User: The site on YitI, a bacterial GNAT-family acetyltransferase, mixes leucines and a valine with lysines, glutamates and a stretch of loop backbone. How can an antibody cover the greasy parts while satisfying the polar ones?

Target: MIKEITAQETLLVRNLVLRPGKLVETCSFDGDNLEQTKHFGYYEGKKIVGIVSVYKNKNSTFKSPNQYQVRGMAILEEFQEKGFGKLLMKHCKDYLISNQASLIWFNAREAAVPFYEKLGYTKNGLPFAIANVGIHFLMFKNL

Starting Fv: VH: QVQLVQSGAEVKKPGASVKVSCKAFGYTFTDYYIHWVRQAPGQGLEWVGWIDADNGETNYAQKFQGRVTMTRDTSISTAYMELSRLRSDDTAVYYCARNEDKNIGFAIWGQGTMVTVSS VL: DIQMTQSPSSVSASVGDRVTIACRASESILLFVNWYQQRPGKAPQLLIYAANFLESGVPSRFSGSGSGTDFTLTINSLQPEDFATYYCQQNYKSPFTFGGGTKLEIK

Computed backbone of the complex, before any changes:
Amino acid sequence: MIKEITAQETLLVRNLVLRPGKLVETCSFDGDNLEQTKHFGYYEGKKIVGIVSVYKNKNSTFKSPNQYQVRGMAILEEFQEKGFGKLLMKHCKDYLISNQASLIWFNAREAAVPFYEKLGYTKNGLPFAIANVGIHFLMFKNL
Amino acid sequence: QVQLVQSGAEVKKPGASVKVSCKAFGYTFTDYYIHWVRQAPGQGLEWVGWIDADNGETNYAQKFQGRVTMTRDTSISTAYMELSRLRSDDTAVYYCARNEDKNIGFAIWGQGTMVTVSS
Amino acid sequence: DIQMTQSPSSVSASVGDRVTIACRASESILLFVNWYQQRPGKAPQLLIYAANFLESGVPSRFSGSGSGTDFTLTINSLQPEDFATYYCQQNYKSPFTFGGGTKLEIK
Repeated sequence: MIKEITAQETLLVRNLVLRPGKLVETCSFDGDNLEQTKHFGYYEGKKIVGIVSVYKNKNSTFKSPNQYQVRGMAILEEFQEKGFGKLLMKHCKDYLISNQASLIWFNAREAAVPFYEKLGYTKNGLPFAIANVGIHFLMFKNL
Repeated sequence: QVQLVQSGAEVKKPGASVKVSCKAFGYTFTDYYIHWVRQAPGQGLEWVGWIDADNGETNYAQKFQGRVTMTRDTSISTAYMELSRLRSDDTAVYYCARNEDKNIGFAIWGQGTMVTVSS
Repeated sequence: DIQMTQSPSSVSASVGDRVTIACRASESILLFVNWYQQRPGKAPQLLIYAANFLESGVPSRFSGSGSGTDFTLTINSLQPEDFATYYCQQNYKSPFTFGGGTKLEIK
């Protein structure tokens, strides 16, 4: 079951999956508390096991007027490869369509590119490195 | 094997300073925080502060601000905690600890260093 | 600072008993609580992190629960090696404060 959650409710999964062993205070993203930002959690019972966030952020690579960035897609290790990431991304897409978004974009880890391509997202341009995180591709989808 | 080894017991007079060392083995020292935790005889655990072994950034509990200094020497994989202007109620076992690889729990602890402050 | 209030301060129990230990935070710490076991003369050992995740090598008779401000450590079917002092700790915000401890004694 997917629910809208607060920025604070993303912190456990962000900490365990995206920032393992790092202080919890390093797990907040710029814009987490802005009115246009939304966070979604995938629940198994009472436990959040997967998360994703959407931000109203423009990427200058694209000319579309109502762009949203996806960040912080993460699933707890023991719940991976069960299709939960696909469901979260679908929920984000459906939410953004209903809110008149014209484009979704995000920076995907190289290893995750095949997953997003299967969902209909397209690479844009050459790979790039994010310091202390690794090789990424800009990915997008017109809505 | 991942291990933290601390310096030996210290006996100090009130007003003195003590410097406890914590040497890391079996892992990349600069990848982790080192936390310091103390325990007075018969009492509970008290968090003192942390140091980022990579860049030397520190964070101290308010109670110790102005009296504690944490440092590290990356060339010998060693963290230090110095406590100044010692009082009798600073008598405690002082532990260093490291967080787990995959979580923020303190999974690796030094053996403890007894610091006794007596007049 | 986030205060961690632990209760009871001591408990007397027999091998095979079920014991619960409570920990309350002075403000919400979401799920960011750890539980430690400390035997006399030894350093603490991590049992549970993030409220309910068992650390590797910890027996399944240990479990954690709770969220927000109220947390519980449960030991099902006590064993002789479980007689120790137990501490909760919050890792949500510095300073990373501990509860006052619960001493579990053999009856």

Reply: We can compare each mutant with the incumbent, the best design so far. All structures and binding effects here are computed, not measured. Numbering is sequential along each chain and follows no antibody scheme.

User: Is the light-chain F32E mutant likely to gain or lose affinity?

Reply: It is predicted to lose a great deal. Light-chain Phe32 rests against target Leu11, Leu12, Asn15 and Val24, whereas the glutamate mutant has no reliable docking position. A carboxylate probably pays heavily to shed water against this mostly hydrophobic, helical patch.

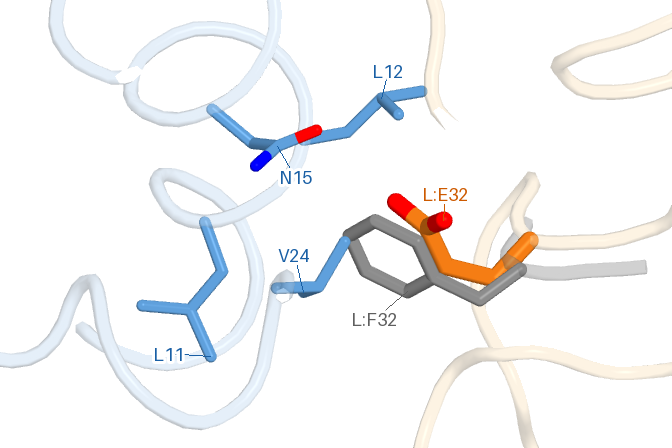
Light-chain F32E, with the old side chain gray, the new one orange, and target Leu11, Leu12, Asn15 and Val24 blue. These views use one predicted model apiece and draw its polar contacts as dashes; the discussion ignores those that don't recur across predictions.

User: Is binding preserved in heavy-chain E100G?

Reply: Preserved and improved, by prediction, so this becomes the incumbent. In CDR-H3, Glu100 only grazes target Gly21, and glycine makes no lasting contact. No new contact explains the gain; removing an unpaired charge or freeing the loop may help.

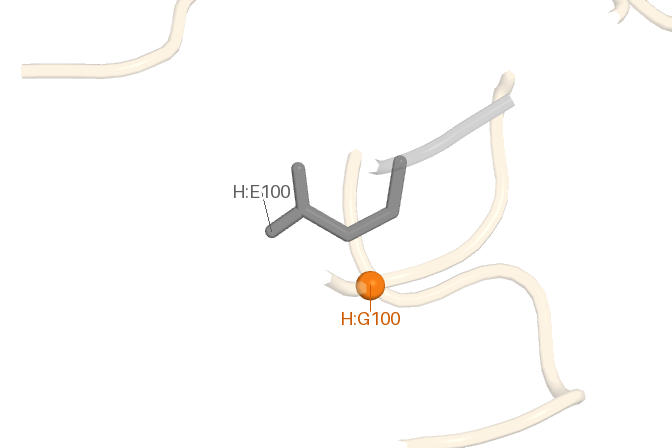
Heavy-chain E100G, with no target residue close enough to draw.

User: In what direction, if any, would heavy-chain Y32V move binding?

Reply: Predicted binding stays put, and so does the incumbent. Both side chains at this CDR-H1 position lie against target Gly21, suggesting that the ring is dispensable.

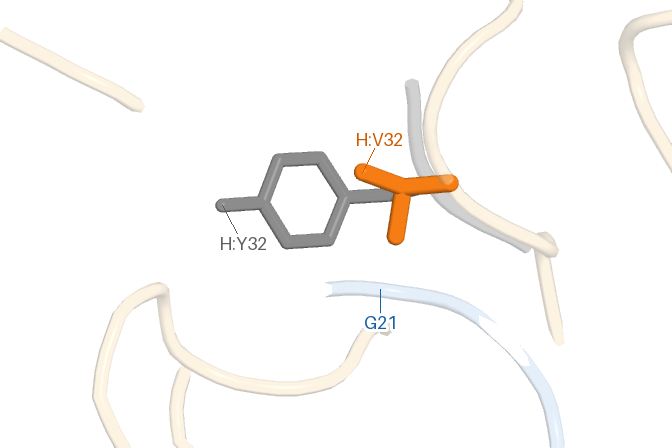
Heavy-chain Y32V beside target Gly21.

User: What's the verdict on heavy-chain Y33F?

Reply: Unfavourable, with much weaker predicted binding. Heavy-chain Tyr33 covers Lys22 and Leu23 in the target's loop, while phenylalanine keeps only Leu23. The two differ by just a hydroxyl, so that polar tip may help seat the ring against the loop.

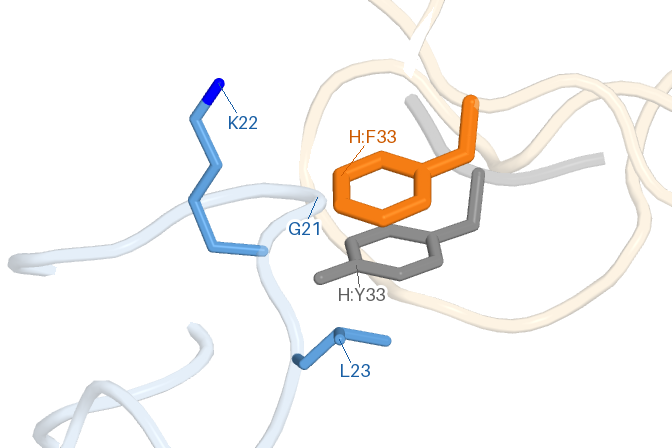
Heavy-chain Y33F with target Gly21, Lys22 and Leu23.

User: Is light-chain L30N likely to hurt the interaction?

Reply: No, it is expected to stay about the same. In CDR-L1, Leu30 leans on target Gln8, and asparagine instead hydrogen-bonds to that residue's backbone. The trade appears even, and the incumbent keeps leucine.

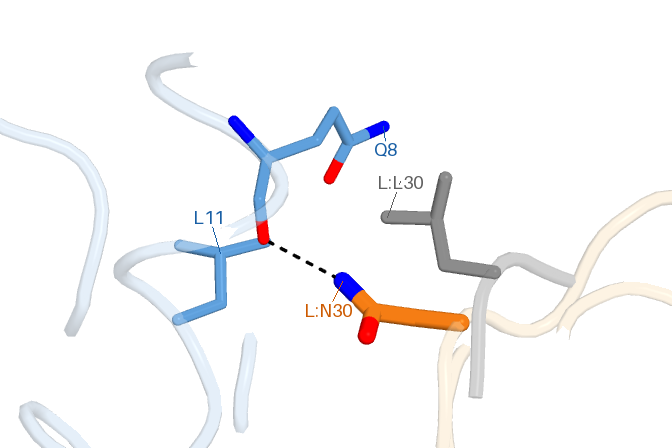
Light-chain L30N with target Gln8 and Leu11.

User: Would heavy-chain I104T gain or lose affinity?

Reply: Likely neither; computed affinity holds. In this comparison, Ile104 of CDR-H3 meets target Leu12 and Leu16, while threonine meets target Gly21 and Lys22. One set of contacts seems to substitute for the other, and isoleucine stays.

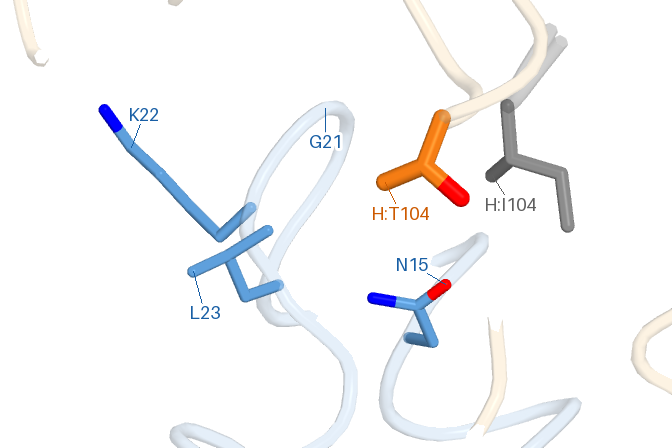
Heavy-chain I104T near target Asn15, Gly21, Lys22 and Leu23, with the old binder laid onto the new pose.

User: Does binding survive light-chain Y92N?

Reply: No, it is predicted to fall sharply. Tyr92 of CDR-L3 only brushes target Gln8, Leu11, Val24 and Glu25, yet the mutant cannot be placed with confidence. Such light contacts hardly explain the loss, though the ring may help shape the binding surface.

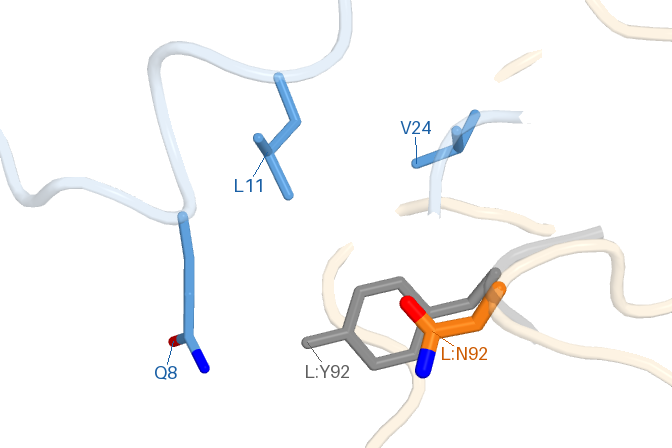
Light-chain Y92N with target Gln8, Leu11 and Val24.

User: Which way would heavy-chain W50D move binding?

Reply: Steeply downward, in the model. Trp50 of CDR-H2 presses against target Leu23, and with aspartate no convincing complex emerges. A small, charged side chain is probably a poor replacement for a broad ring covering a leucine.

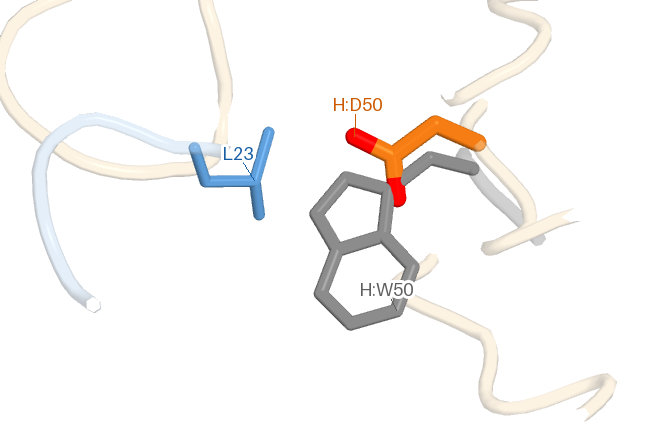
Heavy-chain W50D beside target Leu23.

User: What's the verdict on light-chain L31G/F53Y?

Reply: Favourable: predicted binding improves, and both mutations join the incumbent. Light-chain Leu31 sits against target Leu12, which glycine scarcely reaches. In CDR-L2, Phe53 contacts target Leu12 and Lys47, whereas tyrosine lies against target Leu16 and Glu78 and hydrogen-bonds to the latter.

Elsewhere, heavy-chain Tyr33 gains a hydrogen bond to the backbone of target Leu23, and light-chain Leu30 and Ala50 pick up target Leu11 and Leu16, respectively. Heavy-chain Lys102 loses its salt bridge to target Glu77. The new hydroxyl plausibly helps, but this mutant cannot separate the two mutations' contributions.

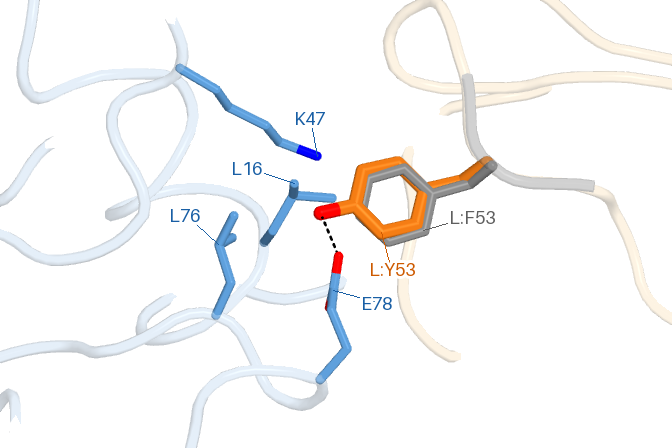
Light-chain F53Y near target Leu16, Lys47, Leu76 and Glu78, with the old binder laid onto the new pose.

User: Would heavy-chain D101N hurt the interaction?

Reply: No, the modelled interaction is about as strong. Asp101 of CDR-H3 skims target Pro20 and Gly21, and asparagine has no consistent partner. The charge seems to matter little, and the incumbent stands.

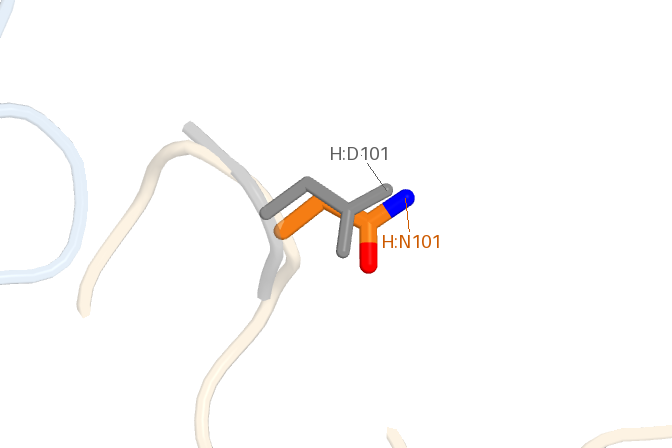
Heavy-chain D101N, with no target residue near enough to show.

User: Assess whether light-chain L30D gains or loses affinity.

Reply: It is expected to lose affinity. Light-chain Leu30 now rests on target Leu11, while aspartate merely grazes target Gln8, Glu9 and Leu12. Heavy-chain Tyr33 also loses its hydrogen bond to the target backbone. Since neutral asparagine is tolerated in an earlier background, the trouble may be negative charge near target Glu9.

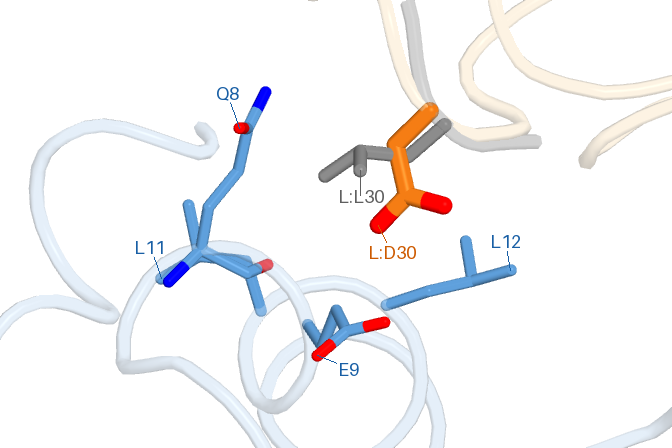
Light-chain L30D with target Gln8, Glu9, Leu11 and Leu12.

User: Is binding preserved in light-chain Y53N?

Reply: No, predicted binding is reduced. Light-chain Tyr53 covers target Leu16 and Glu78 and hydrogen-bonds to the glutamate; asparagine hardly reaches either. The bond from heavy-chain Tyr33 to target Leu23 disappears too. Polarity alone seems insufficient without the ring's length and surface.

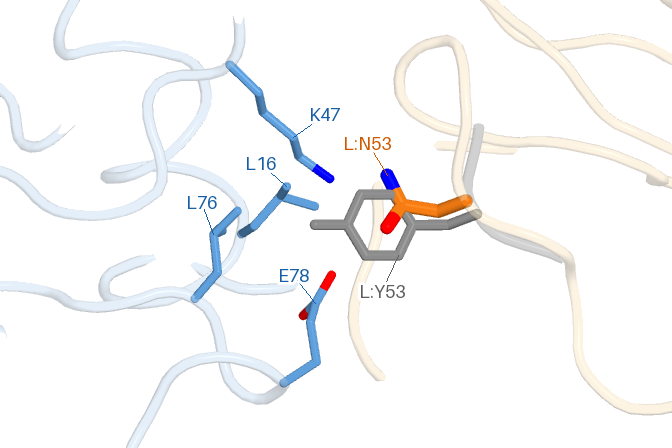
Light-chain Y53N with target Leu16, Lys47, Leu76 and Glu78.

User: In what direction would heavy-chain N99D/G100F move binding?

Reply: Far downward, by prediction. In CDR-H3, Asn99 hydrogen-bonds to the backbone of target Gly21, which heavy-chain Gly100 just brushes. The mutant has no dependable bound arrangement. Aspartate lacks asparagine's side-chain donor, and phenylalanine may crowd the loop, but neither can be blamed individually.

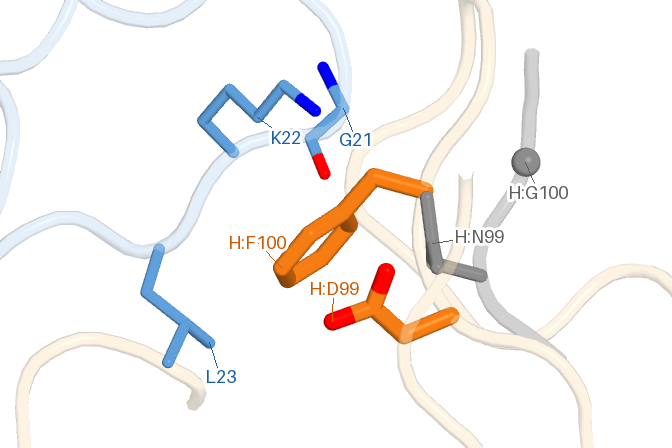
Heavy-chain N99D/G100F laid onto the earlier design's pose, with target Gly21, Lys22 and Leu23.

User: What's the verdict on light-chain G31S/Y53N?

Reply: Unfavourable, with far weaker computed binding. Serine, like glycine, only skims target Leu12. Asparagine loses the tyrosine's hold on target Leu16 and Glu78 entirely, and light-chain framework Tyr49 also leaves that leucine. The drop exceeds that of Y53N alone, suggesting that serine adds a cost in this pairing, perhaps by restricting the backbone.

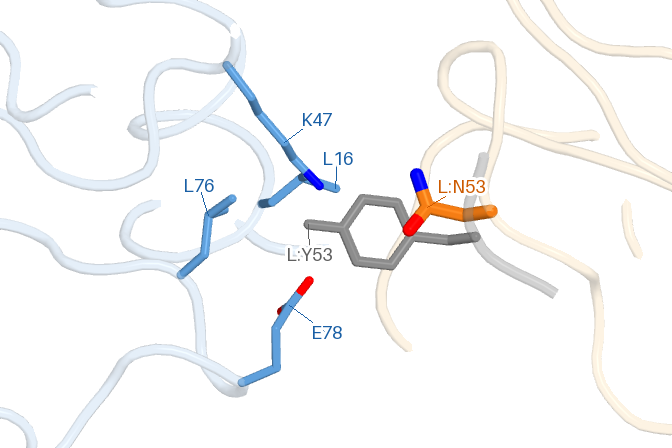
The light-chain Y53N mutation of this pair, with target Leu16, Lys47, Leu76 and Glu78.

User: Is heavy-chain Y33M/K102L likely to hurt?

Reply: Yes, it is predicted to hurt badly. Heavy-chain Tyr33 covers target Lys22 and Leu23 and bonds to the latter's backbone, while methionine only grazes target Gly21. In CDR-H3, leucine trades Lys102's faint contacts with target Leu16, Pro20 and Gly21 for packing against target Glu77. Losing the tyrosine is a plausible cause, given Y33F, although the effects are not separated.

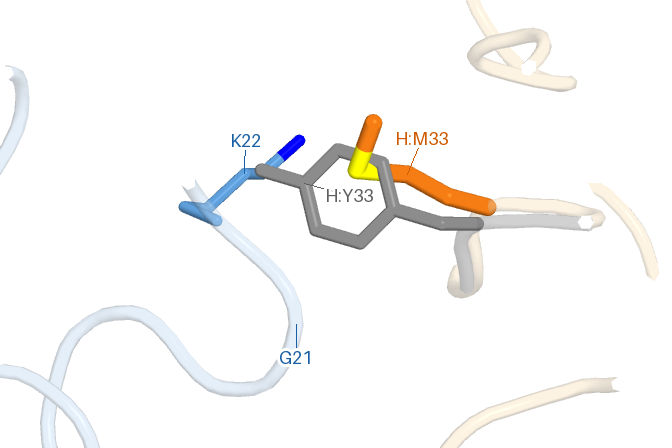
Heavy-chain Y33M near target Gly21 and Lys22, with the old binder laid onto the new pose.

User: Is heavy-chain D52Y likely to gain or lose affinity?

Reply: It is predicted to gain affinity and becomes the incumbent. Asp52 of CDR-H2 has no stable target contact, whereas tyrosine hydrogen-bonds to target Lys22, probably thanks to its longer reach. Heavy-chain Ile104 also gains contact with target Leu23, although heavy-chain Tyr33 loses its bond to that residue's backbone.

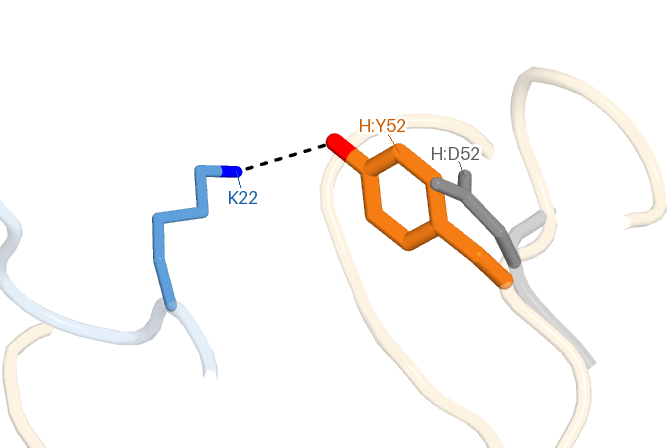
Heavy-chain D52Y beside target Lys22.

User: Is binding preserved in heavy-chain I104N?

Reply: Yes, essentially preserved in the model. Heavy-chain Ile104 now lies along target Gly21, Lys22 and Leu23; asparagine instead hydrogen-bonds to target Asn15 and the backbone of target Lys22. Polar bonds apparently offset the lost packing, and the incumbent is unchanged.

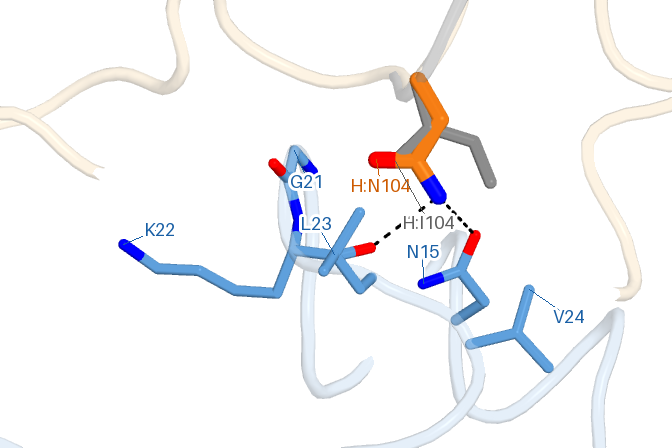
Heavy-chain I104N with target Asn15, Gly21, Lys22, Leu23 and Val24.

User: Which design ranks best overall?

Reply: The one carrying heavy-chain D52Y/E100G and light-chain L31G/F53Y. Its predicted binding is far better than the starting design's, and its interface is modelled with confidence.

Final Fv: VH: QVQLVQSGAEVKKPGASVKVSCKAFGYTFTDYYIHWVRQAPGQGLEWVGWIYADNGETNYAQKFQGRVTMTRDTSISTAYMELSRLRSDDTAVYYCARNGDKNIGFAIWGQGTMVTVSS VL: DIQMTQSPSSVSASVGDRVTIACRASESILGFVNWYQQRPGKAPQLLIYAANYLESGVPSRFSGSGSGTDFTLTINSLQPEDFATYYCQQNYKSPFTFGGGTKLEIK

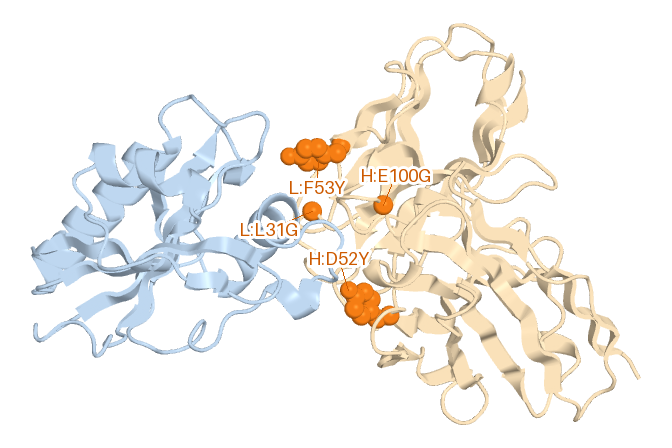
The final complex, with the target pale blue, the binder pale orange, and side chains that differ from the start as orange spheres.

User: What does this target want from a binder?

Reply: The predictions favour aromatic rings over its hydrophobic patches, with hydroxyls that reach neighbouring polar groups. On the helical surface, light-chain Phe32 covers target Leu11, Leu12 and Val24, and light-chain Tyr92 also meets that valine. Light-chain Tyr49, Ala50 and Tyr53 gather around target Leu16, with Tyr53 hydrogen-bonding to target Lys47 and Glu78.

On the loop, target Leu23 is covered by heavy-chain Tyr33 and Trp50 and light-chain Phe96. Heavy-chain Tyr52 bonds to target Lys22, and heavy-chain Asn99 to the backbone of target Gly21. Glycine is favoured at heavy-chain 100 and, alongside Tyr53, at light-chain 31. Heavy-chain 32, 101 and 104 tolerate the substitutions tried.

The predictions argue against replacing the central rings with acidic or short polar side chains, removing the hydroxyl of heavy-chain Tyr33, or placing a negative charge at light-chain 30.